Antibody Fv variants against a DUF6968 domain-containing protein from Nocardia

The target, a Nocardia DUF6968 domain-containing protein or one domain of it: MAGWNQLFIAQRELRRGPGSPILVSIGLPYKVDSSTWRAPVRIEGIQDDDPFDEAASGSDSVEALINSLKLIAAVTDSWNVDNSITWNDKTDLGFSPS

The starting Fv: VH: EVQLVESGGGLVKPGGSLRLSCAASGFDFEYQYNHWVRQTPEKRLEWVATISHDGGSTYFPDSVKGRFTISRDNAKNSLYLQMNSLRAEDTAVYYCARGLPGSPYSPSYDLDVWGQGTTVTVSS VL: DIVMTQTPLSLSVTPGQPASISCKSSQRPLRIKDYIRFNWYLQKPGQSPQLLIYYIIILASGVPDRFSGSGSGTDFTLKISRVEAEDVGVYYCMQEVDSTLTFGGGTKVEIK

In silico complex, binder last:
């Protein structure tokens, strides 16, 4: 009933034209075994009825969070080849530190 | 320590059967998708089978579909591959592998832990 | 059938020099959410394969940052900025589409 990540720790709203917004969310990192942490990523509004639900791994919760940002960057870049997705009217969506 | 250990390989004549086992330790086996991947004598990697965390879904390539079955026993942290109607082209090193621990909504096919492999030889 | 084509088939590299390996998929996944399901594996001599890169760009735990991945659609690249002796082995790409896993044919990397 309730999905995982009832508590999102970070979110960003993106736009693709006049349609519904795209919502990017990072969930609270969790430990899955002695050497592995996962940081959940959910992206909604890009495809009907089929949210992107994945997680990035790390050896600790910080590495998992860093990798979650890399995952978001990779996914949104692969979806944004035509530059139709924006954040604050910019095509730089702000997930790639540099 | 996260480990997967395969066993049960051997020499089998064409048309024969063999059952491979994989013992898992060091992680919550019941929450992971598990896989069998084989490496042929030509060093090609070929996916062989996948089973969901609860055994409710199984997947196979056409080359082994109908001949191989995959199963798991979560109480024993064990994964099995039953191979029937074996052919010469099934000769390979068989690896057990797990995906990166997945989210509750998405299986992982990113094979982060592999066993040492067990050798199956199908020869007259 | 999906075919993953790797080039080159082998590389001889002087230590400290860069290397680049290409992988091309014969099909793009139908669903956009599946575009990122692409991995690189390394099999060092006498060892089992190990996960090197997943989701196209993310380094597996313990993989040094001289490795990087890139790509989109059907074209993917693995780069090593400075090849070291421990990097020798066979590199395999892999793509997952609809619970079907397909590996590339491998690229052997060796020290010149």
């Amino acid at each position: 009933m309730a999905g995982w990540n009832q508590l999102f720790i970070a979110q960003r709203e993106l736009r693709r034209g006049p349609g519904s917004p795209i919502l990017v969310s990072i969930g609270l990192p969790y430990k899955v075994d002695s050497s592995t942490w996962r940081a959940p990523v959910r992206i909604e509004g890009i495809q009907d009825d089929d949210p992107f639900d994945e997680a990035a791994s790390g050896s600790d919760s910080v590495e998992a969070l860093i990798n979650s940002l890399k995952l978001i960057a990779a996914v949104t870049d692969s979806w944004n080849v035509d530059n139709s997705i924006t954040w604050n009217d910019k095509t730089d969506l702000g997930f790639s530190p540099s | 320590e996260v480990q997967l250990v395969e066993s049960g390989g051997g020499l089998v004549k064409p048309g024969g059967s063999l059952r491979l086992s994989c013992a898992a330790s060091g992680f919550d086996f019941e929450y992971q998708y598990n896989h069998w991947v084989r490496q042929t004598p030509e060093k090609r990697l070929e996916w062989v089978a996948t089973i969901s965390h609860d055994g409710g879904s199984t997947y196979f390539p056409d080359s082994v579909k109908g001949r191989f079955t995959i199963s798991r026993d979560n109480a024993k942290n064990s994964l099995y591959l039953q191979m029937n109607s074996l052919r010469a082209e099934d000769t390979a090193v068989y690896y057990c592998a797990r995906g990166l621990p997945g989210s509750p909504y998405s299986p992982s096919y990113d094979l982060d832990v592999w066993g040492q492999g067990t050798t199956v030889t199908v020869s007259s | 059938d999906i075919v993953m084509t790797q080039t080159p088939l082998s590389l001889s590299v002087t230590p400290g020099q860069p290397a680049s390996i290409s992988c091309k998929s014969s099909q793009r996944p139908l669903r956009i959410k599946d575009y990122i399901r692409f991995n690189w594996y390394l099999q060092k001599p006498g060892q089992s394969p190990q996960l090197l890169i997943y989701y196209i760009i993310i380094l597996a735990s313990g993989v040094p940052d001289r490795f990087s991945g890139s790509g989109s659609g059907t074209d993917f690249t693995l780069k090593i900025s400075r090849v070291e002796a421990e990097d020798v082995g066979v590199y395999y790409c892999m793509q997952e589409v609809d619970s079907t896993l397909t590996f590339g044919g491998g690229t052997k990397v060796e020290i010149k």

Numbering is sequential along each chain and follows no antibody scheme. Binder residues carry the label VH or VL, and unlabelled residues belong to the target. All structures and binding outcomes are predictions of interface quality, untested by experiment.

The site spans strands, helices and nearby loops. The strands present the acidic Asp33 and Glu54 and the basic Arg38, while the helices offer the nonpolar Leu71, Ala74, Val75 and Trp79. In the starting model CDR-H3 lies mainly against the strands, and CDR-L1 and CDR-L2 reach across to the helices. Each design is compared with the reference, the best design so far, which is initially the starting Fv.

VH D28Y, in CDR-H1, leaves computed binding about the same. Aspartate and tyrosine alike only graze Val32, so the aromatic ring finds little to cover. A backbone hydrogen bond appears elsewhere, between VL Ile32 and Gln47, without evident benefit. The mutation is not kept.

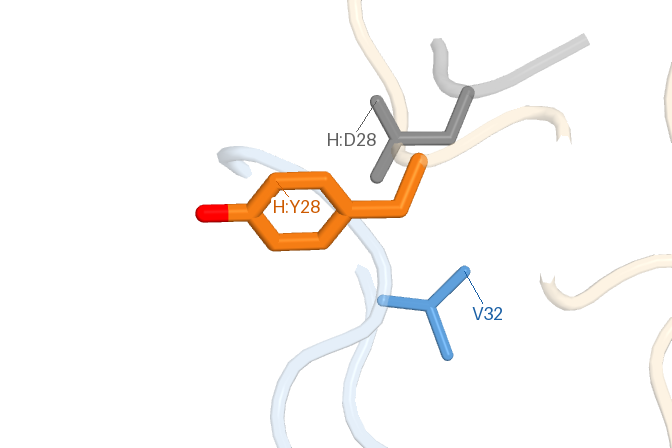
VH D28Y beside target Val32, with the old side chain gray, the new one orange and the target blue. Only one of the repeated predictions is pictured each time, with dashes for its possible hydrogen bonds; some don't hold up in repeat predictions, and the text doesn't count them.

Pairing VH S103D with VL I57R makes little difference to predicted binding. VH residue 103 stays at the margin of the interface. VL Ile57 rests on Lys70 and Ala74; the arginine keeps the Ala74 contact, hydrogen-bonds to the Ala73 backbone and forms a salt bridge with Asp77. These polar bonds may merely offset lost packing and the cost of shedding water. The reference stands.

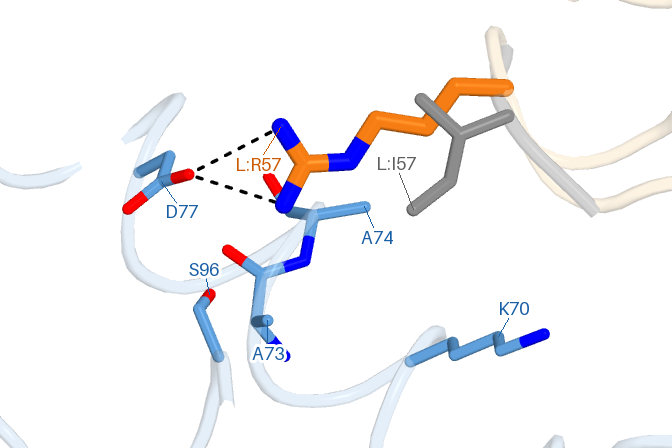
VL I57R with target Lys70, Ala73, Ala74 and Asp77.

The design carrying VL I58T is expected to be a weaker binder. This CDR-L2 isoleucine lies against Asn67, Lys70 and Leu71, whereas the smaller, more polar threonine holds no lasting contact. Losing that nonpolar cover probably outweighs the gains elsewhere, where VH Leu100 meets Arg38 and VL Tyr55 bonds to the Ala55 backbone. Isoleucine stays.

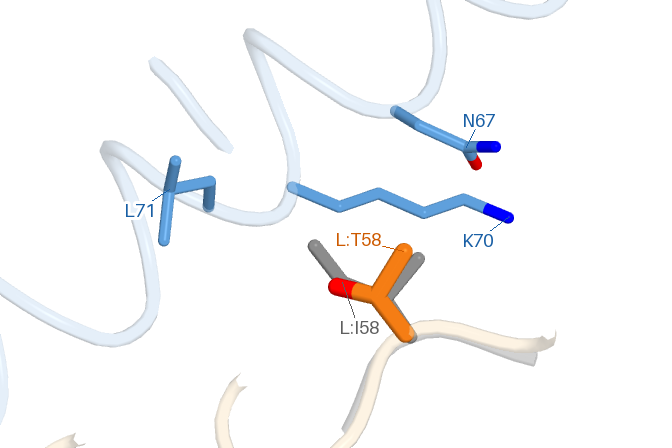
VL I58T with target Asn67, Lys70 and Leu71.

With VH P101E, in CDR-H3, computed binding goes up. The glutamate gives up proline's packing against Val32 and Arg38 but retains the backbone hydrogen bond to Arg38. Meanwhile VH Leu100 settles against Arg38, VL Ile36 reaches Leu71, and VL Tyr55 bonds to the Ala55 backbone. A less constrained loop or a negative charge near Arg38 may help, although the glutamate forms no salt bridge in the model. This design becomes the reference.

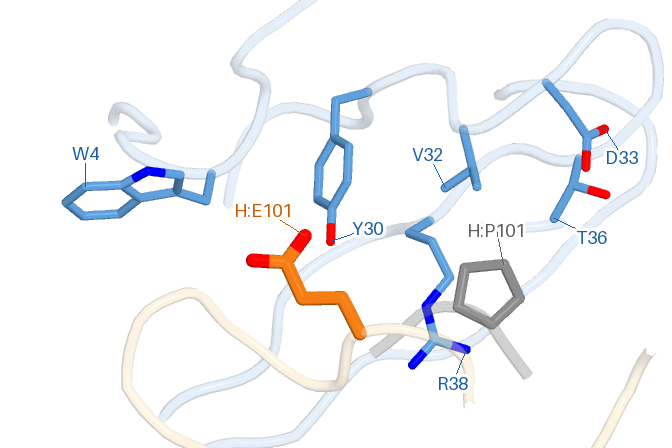
VH P101E with target Tyr30, Val32, Thr36 and Arg38.

Adding VH D110E is expected to give a stronger binder. The CDR-H3 aspartate scarcely reaches Arg38, but glutamate, longer by a methylene group, forms a salt bridge with it. Since the charge is unchanged, reach is the likely explanation. Elsewhere VH Leu100 meets Thr36, and backbone hydrogen bonds join VH Glu101 to Tyr30 and VL Leu30 to Gln47, while VL Ile32 loses its bond to Trp79 and VL Ile36 leaves Leu71. The reference now carries both glutamates.

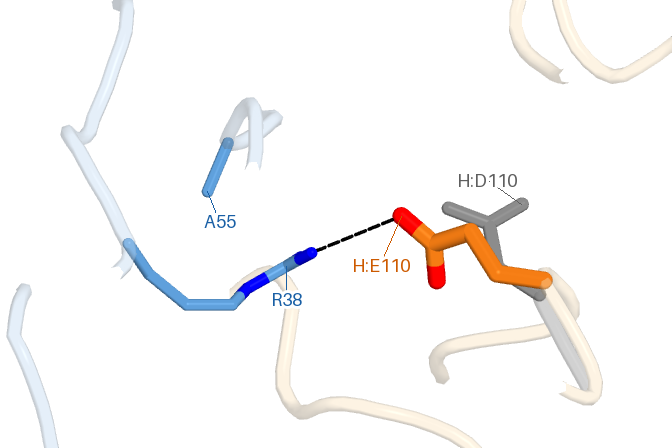
VH D110E with target Arg38 and Ala55.

VH F27I has no clear effect on computed binding. The CDR-H1 phenylalanine only brushes Val32 and Asp33, so little appears to be lost when isoleucine falls out of contact. VH Leu100 shifts from Thr36 to Val32. The reference is unchanged.

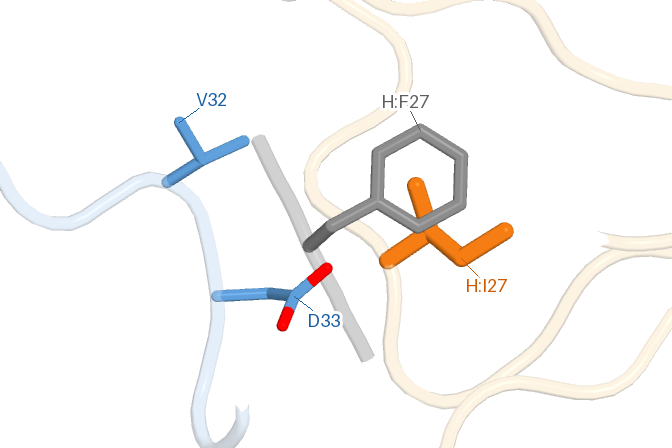
VH F27I with target Val32 and Asp33.

When VL I32L and VL L59F are combined, computed binding goes down. VL Ile32 in CDR-L1 nestles among Ile46, Gln47, Phe52, Val75 and Trp79, with a backbone hydrogen bond to Gln47. Leucine retains only the Val75 contact. The backbone bonds of VL Leu30 to Gln47 and VH Glu101 to Tyr30 also disappear, as does the contact of VL Tyr35 with Ser78. VL residue 59 skims Asn67 in either form. The likelier cause is that leucine's different branching fits this patch poorly, though the pair does not isolate it. Neither mutation is kept.

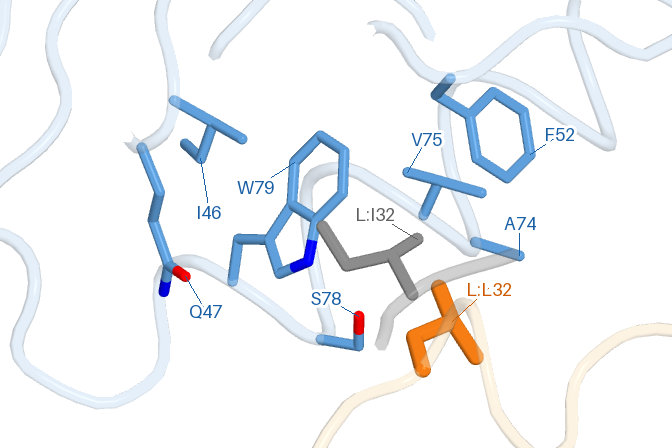
VL I32L with target Ile46, Gln47, Phe52, Val75 and Trp79.

A design with VH F27R and VL Y55F is expected to be a weaker binder. The phenylalanine still lies against Glu54 and Leu71, but loses tyrosine's hydrogen bonds to Glu54 and the Ala55 backbone, along with its packing against Ala55. VH Arg27 makes no persistent contact where VH Phe27 makes slight ones. VL Ile32 also leaves Phe52, and VH Glu101 loses its bond to Tyr30. These contacts do not settle which mutation is responsible, and both are set aside.

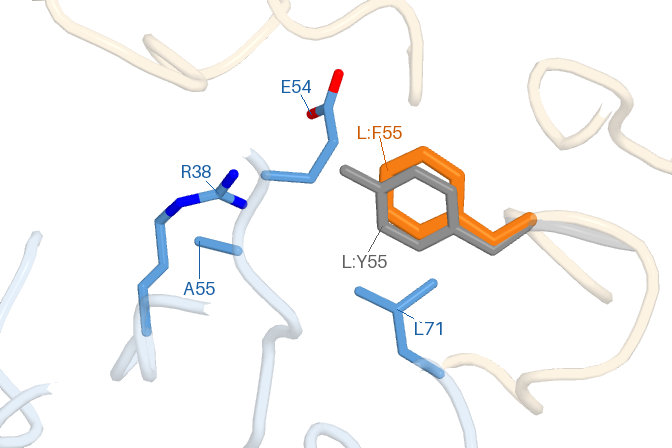
VL Y55F with target Glu54, Ala55 and Leu71.

With VH S108Y and VL I58D together, computed binding goes down sharply. The Fv can no longer be placed reliably on the target, so its new contacts are unknown. In the reference, VH Ser108 lightly touches Arg38 and VL Ile58 covers Asn67, Lys70 and Leu71. A charge in place of that nonpolar cover is a plausible cause, consistent with VL I58T, but the bulky tyrosine could also disturb CDR-H3. The reference stands.

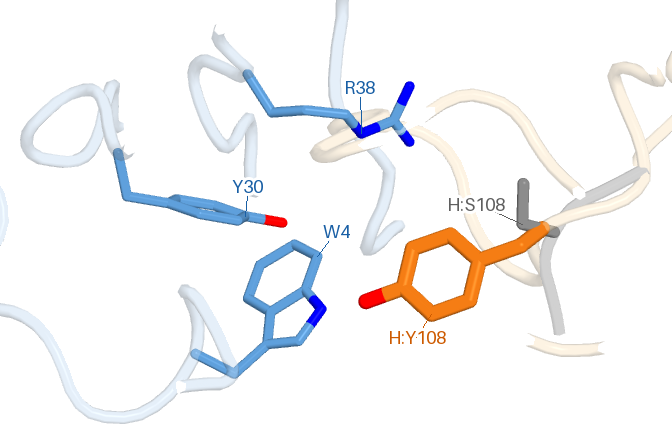
VH S108Y laid onto the earlier design's pose, with target Trp4, Tyr30 and Arg38.

VL Y35L is predicted to bind about as well as the reference. The CDR-L1 tyrosine contacts Ser78 and Trp79, and leucine keeps only Ser78. VL Arg28 gains a hydrogen bond to the Ser78 backbone, while VH Glu101 loses its bond to Tyr30. The ring seems dispensable, but the mutation is not carried forward.

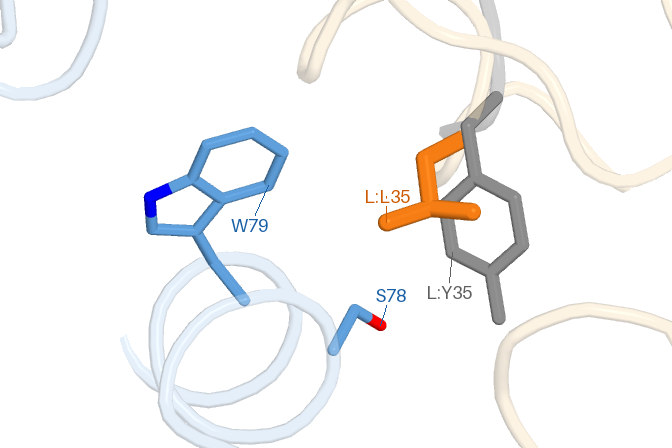
VL Y35L with target Ser78 and Trp79.

Computed binding holds roughly level with VL Y55L. Leucine preserves the packing against Glu54 and Leu71 without tyrosine's hydrogen bonds. Bonds from VH Ser106 to Glu54 and from the VL Leu30 and VL Ile32 backbones to Gln47 also lapse. This tolerance suggests that the missing hydroxyl alone does not explain the result for VH F27R with VL Y55F. The reference keeps its tyrosine.

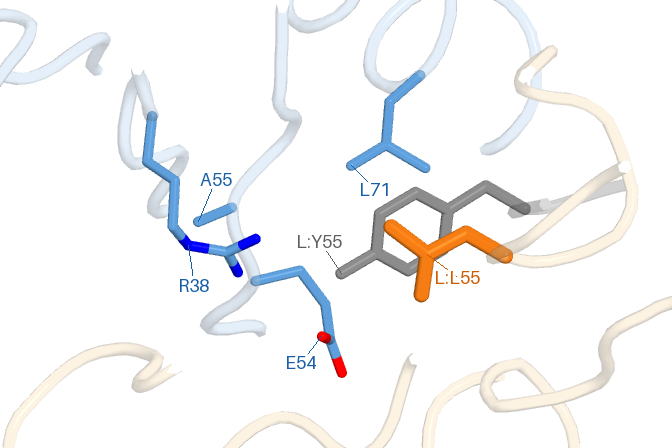
VL Y55L with target Glu54, Ala55 and Leu71.

VH L100V with VL L30M is expected to make a weaker binder. Valine keeps the contact with Arg38 and trades Thr36 for Val32. Methionine loses the backbone hydrogen bond of VL Leu30 to Gln47, and other CDR-L1 contacts go too: VL Ile32 with Phe52, VL Tyr35 with Ser78 and VL Ile36 with Ala74. VL Leu30 may help to seat its loop, although the valine could share the blame. Both mutations are dropped.

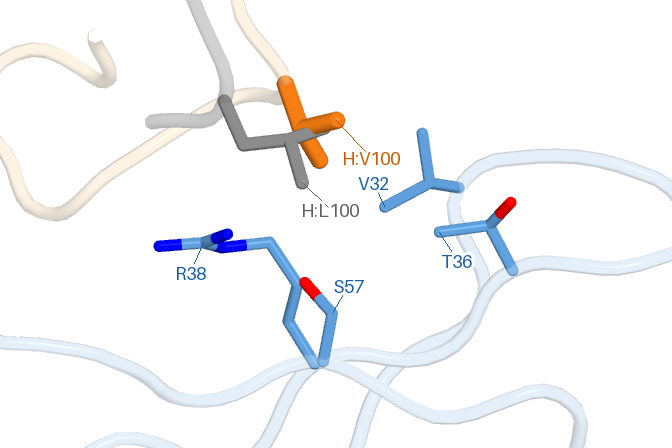
VH L100V with target Val32, Thr36, Arg38 and Ser57.

The combination of VH S106N and VL S61K leaves predicted binding essentially unchanged. Asparagine reproduces serine's hydrogen bonds to Glu54 and the Asp53 backbone. Where VL Ser61 only grazes Ser59 and Glu63, lysine lies against Ser59 and bonds to Ser35 and Thr36, while VH Leu100 loses Thr36. The added bonds may be worth little more than those to water that they replace. Neither mutation is adopted.

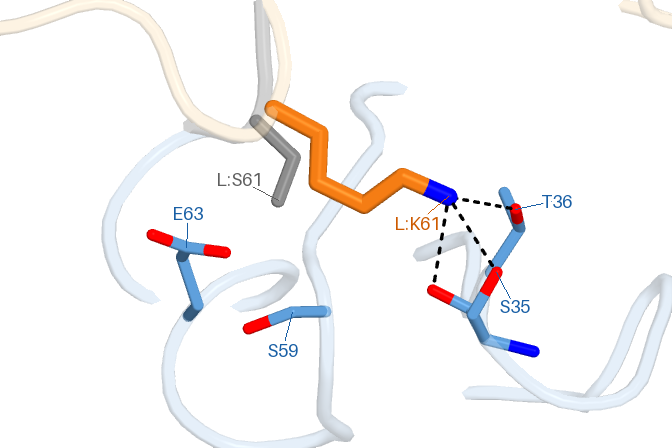
VL S61K with target Ser35, Thr36, Ser59 and Glu63.

VL L59V is about neutral for computed binding. Both side chains make only glancing contact with Asn67, as suits a peripheral position. VL Arg28 gains a bond to the Ser78 backbone and VH Leu100 leaves Thr36. The reference stays as it is.

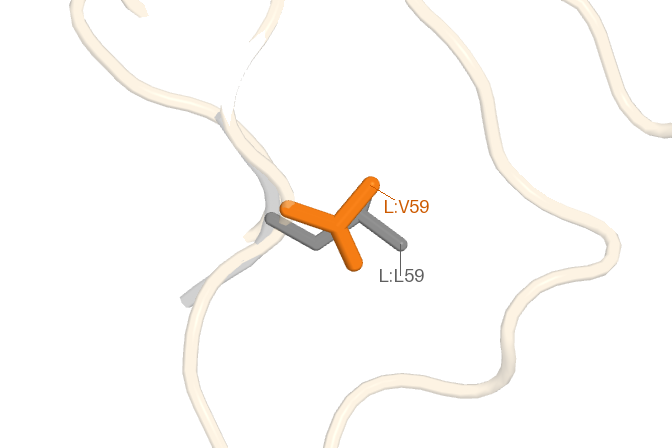
VL L59V, with no target residue near enough to be drawn.

With VH Y109H and VL I36F, computed binding goes up. VL Ile36 contacts Phe52, Ala74 and Val75; phenylalanine keeps these and extends to Ser78 and Trp79. VH His109 just brushes Glu54, where the tyrosine has no stable contact. Some packing is lost, namely VH Leu100 with Thr36, VL Tyr35 with Ser78 and VL Ile58 with Lys70. Fuller coverage of the nonpolar patch by the phenylalanine ring is a plausible reason for the gain, but the histidine's share cannot be separated. Both mutations are kept.

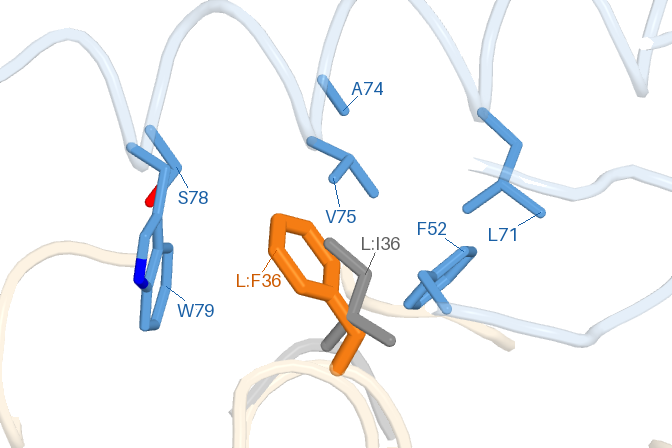
VL I36F with target Phe52, Ala74, Val75, Ser78 and Trp79.

The best design overall carries VH P101E, VH Y109H, VH D110E and VL I36F, and is expected to be a much stronger binder than the starting Fv.

Its sequence: VH: EVQLVESGGGLVKPGGSLRLSCAASGFDFEYQYNHWVRQTPEKRLEWVATISHDGGSTYFPDSVKGRFTISRDNAKNSLYLQMNSLRAEDTAVYYCARGLEGSPYSPSHELDVWGQGTTVTVSS VL: DIVMTQTPLSLSVTPGQPASISCKSSQRPLRIKDYFRFNWYLQKPGQSPQLLIYYIIILASGVPDRFSGSGSGTDFTLKISRVEAEDVGVYYCMQEVDSTLTFGGGTKVEIK

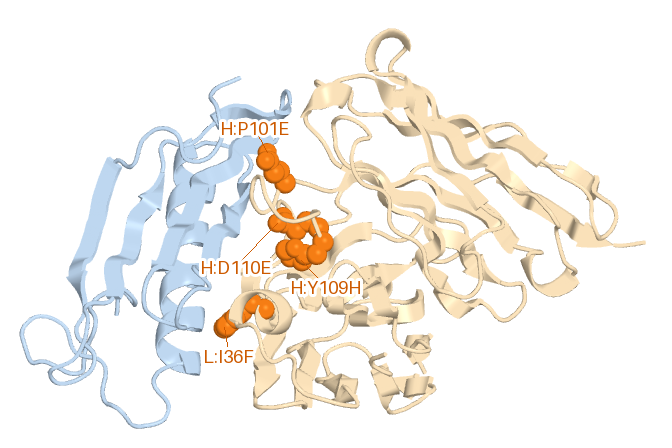
The final complex, with the target pale blue, the binder pale orange and the side chains that differ from the start as orange spheres.

Against this target, the predictions favor close nonpolar packing on the helices and adjoining Phe52. That means isoleucine at VL 32, among Ile46, Phe52, Val75 and Trp79, and isoleucine at VL 58, over Asn67 and Leu71. They also favor leucine at VL 30 and phenylalanine at VL 36, the latter alongside histidine at VH 109. The evidence for VL 30, 32 and 36 comes only from paired mutations. VL 55 covers Glu54 and Leu71 and accepts tyrosine or leucine.

On the strands and loops, the predictions favor complementary charge with enough reach. Glutamate is preferred at VH 110, which forms a salt bridge with Arg38, and at nearby VH 101. VH Arg98, VL Arg31 and VL Arg37 pair with Asp33, Asp50 and Glu54 respectively, though no variant tests them.

The models argue against a small polar or acidic residue at VL 58, and suggest caution with even conservative replacements at VL 30 and 32, or with VH F27R and VL Y55F together. Little predicted benefit comes from the mutations at peripheral VH 28 and VL 59, or from the designs that add polar bonds at VL 57 and 61.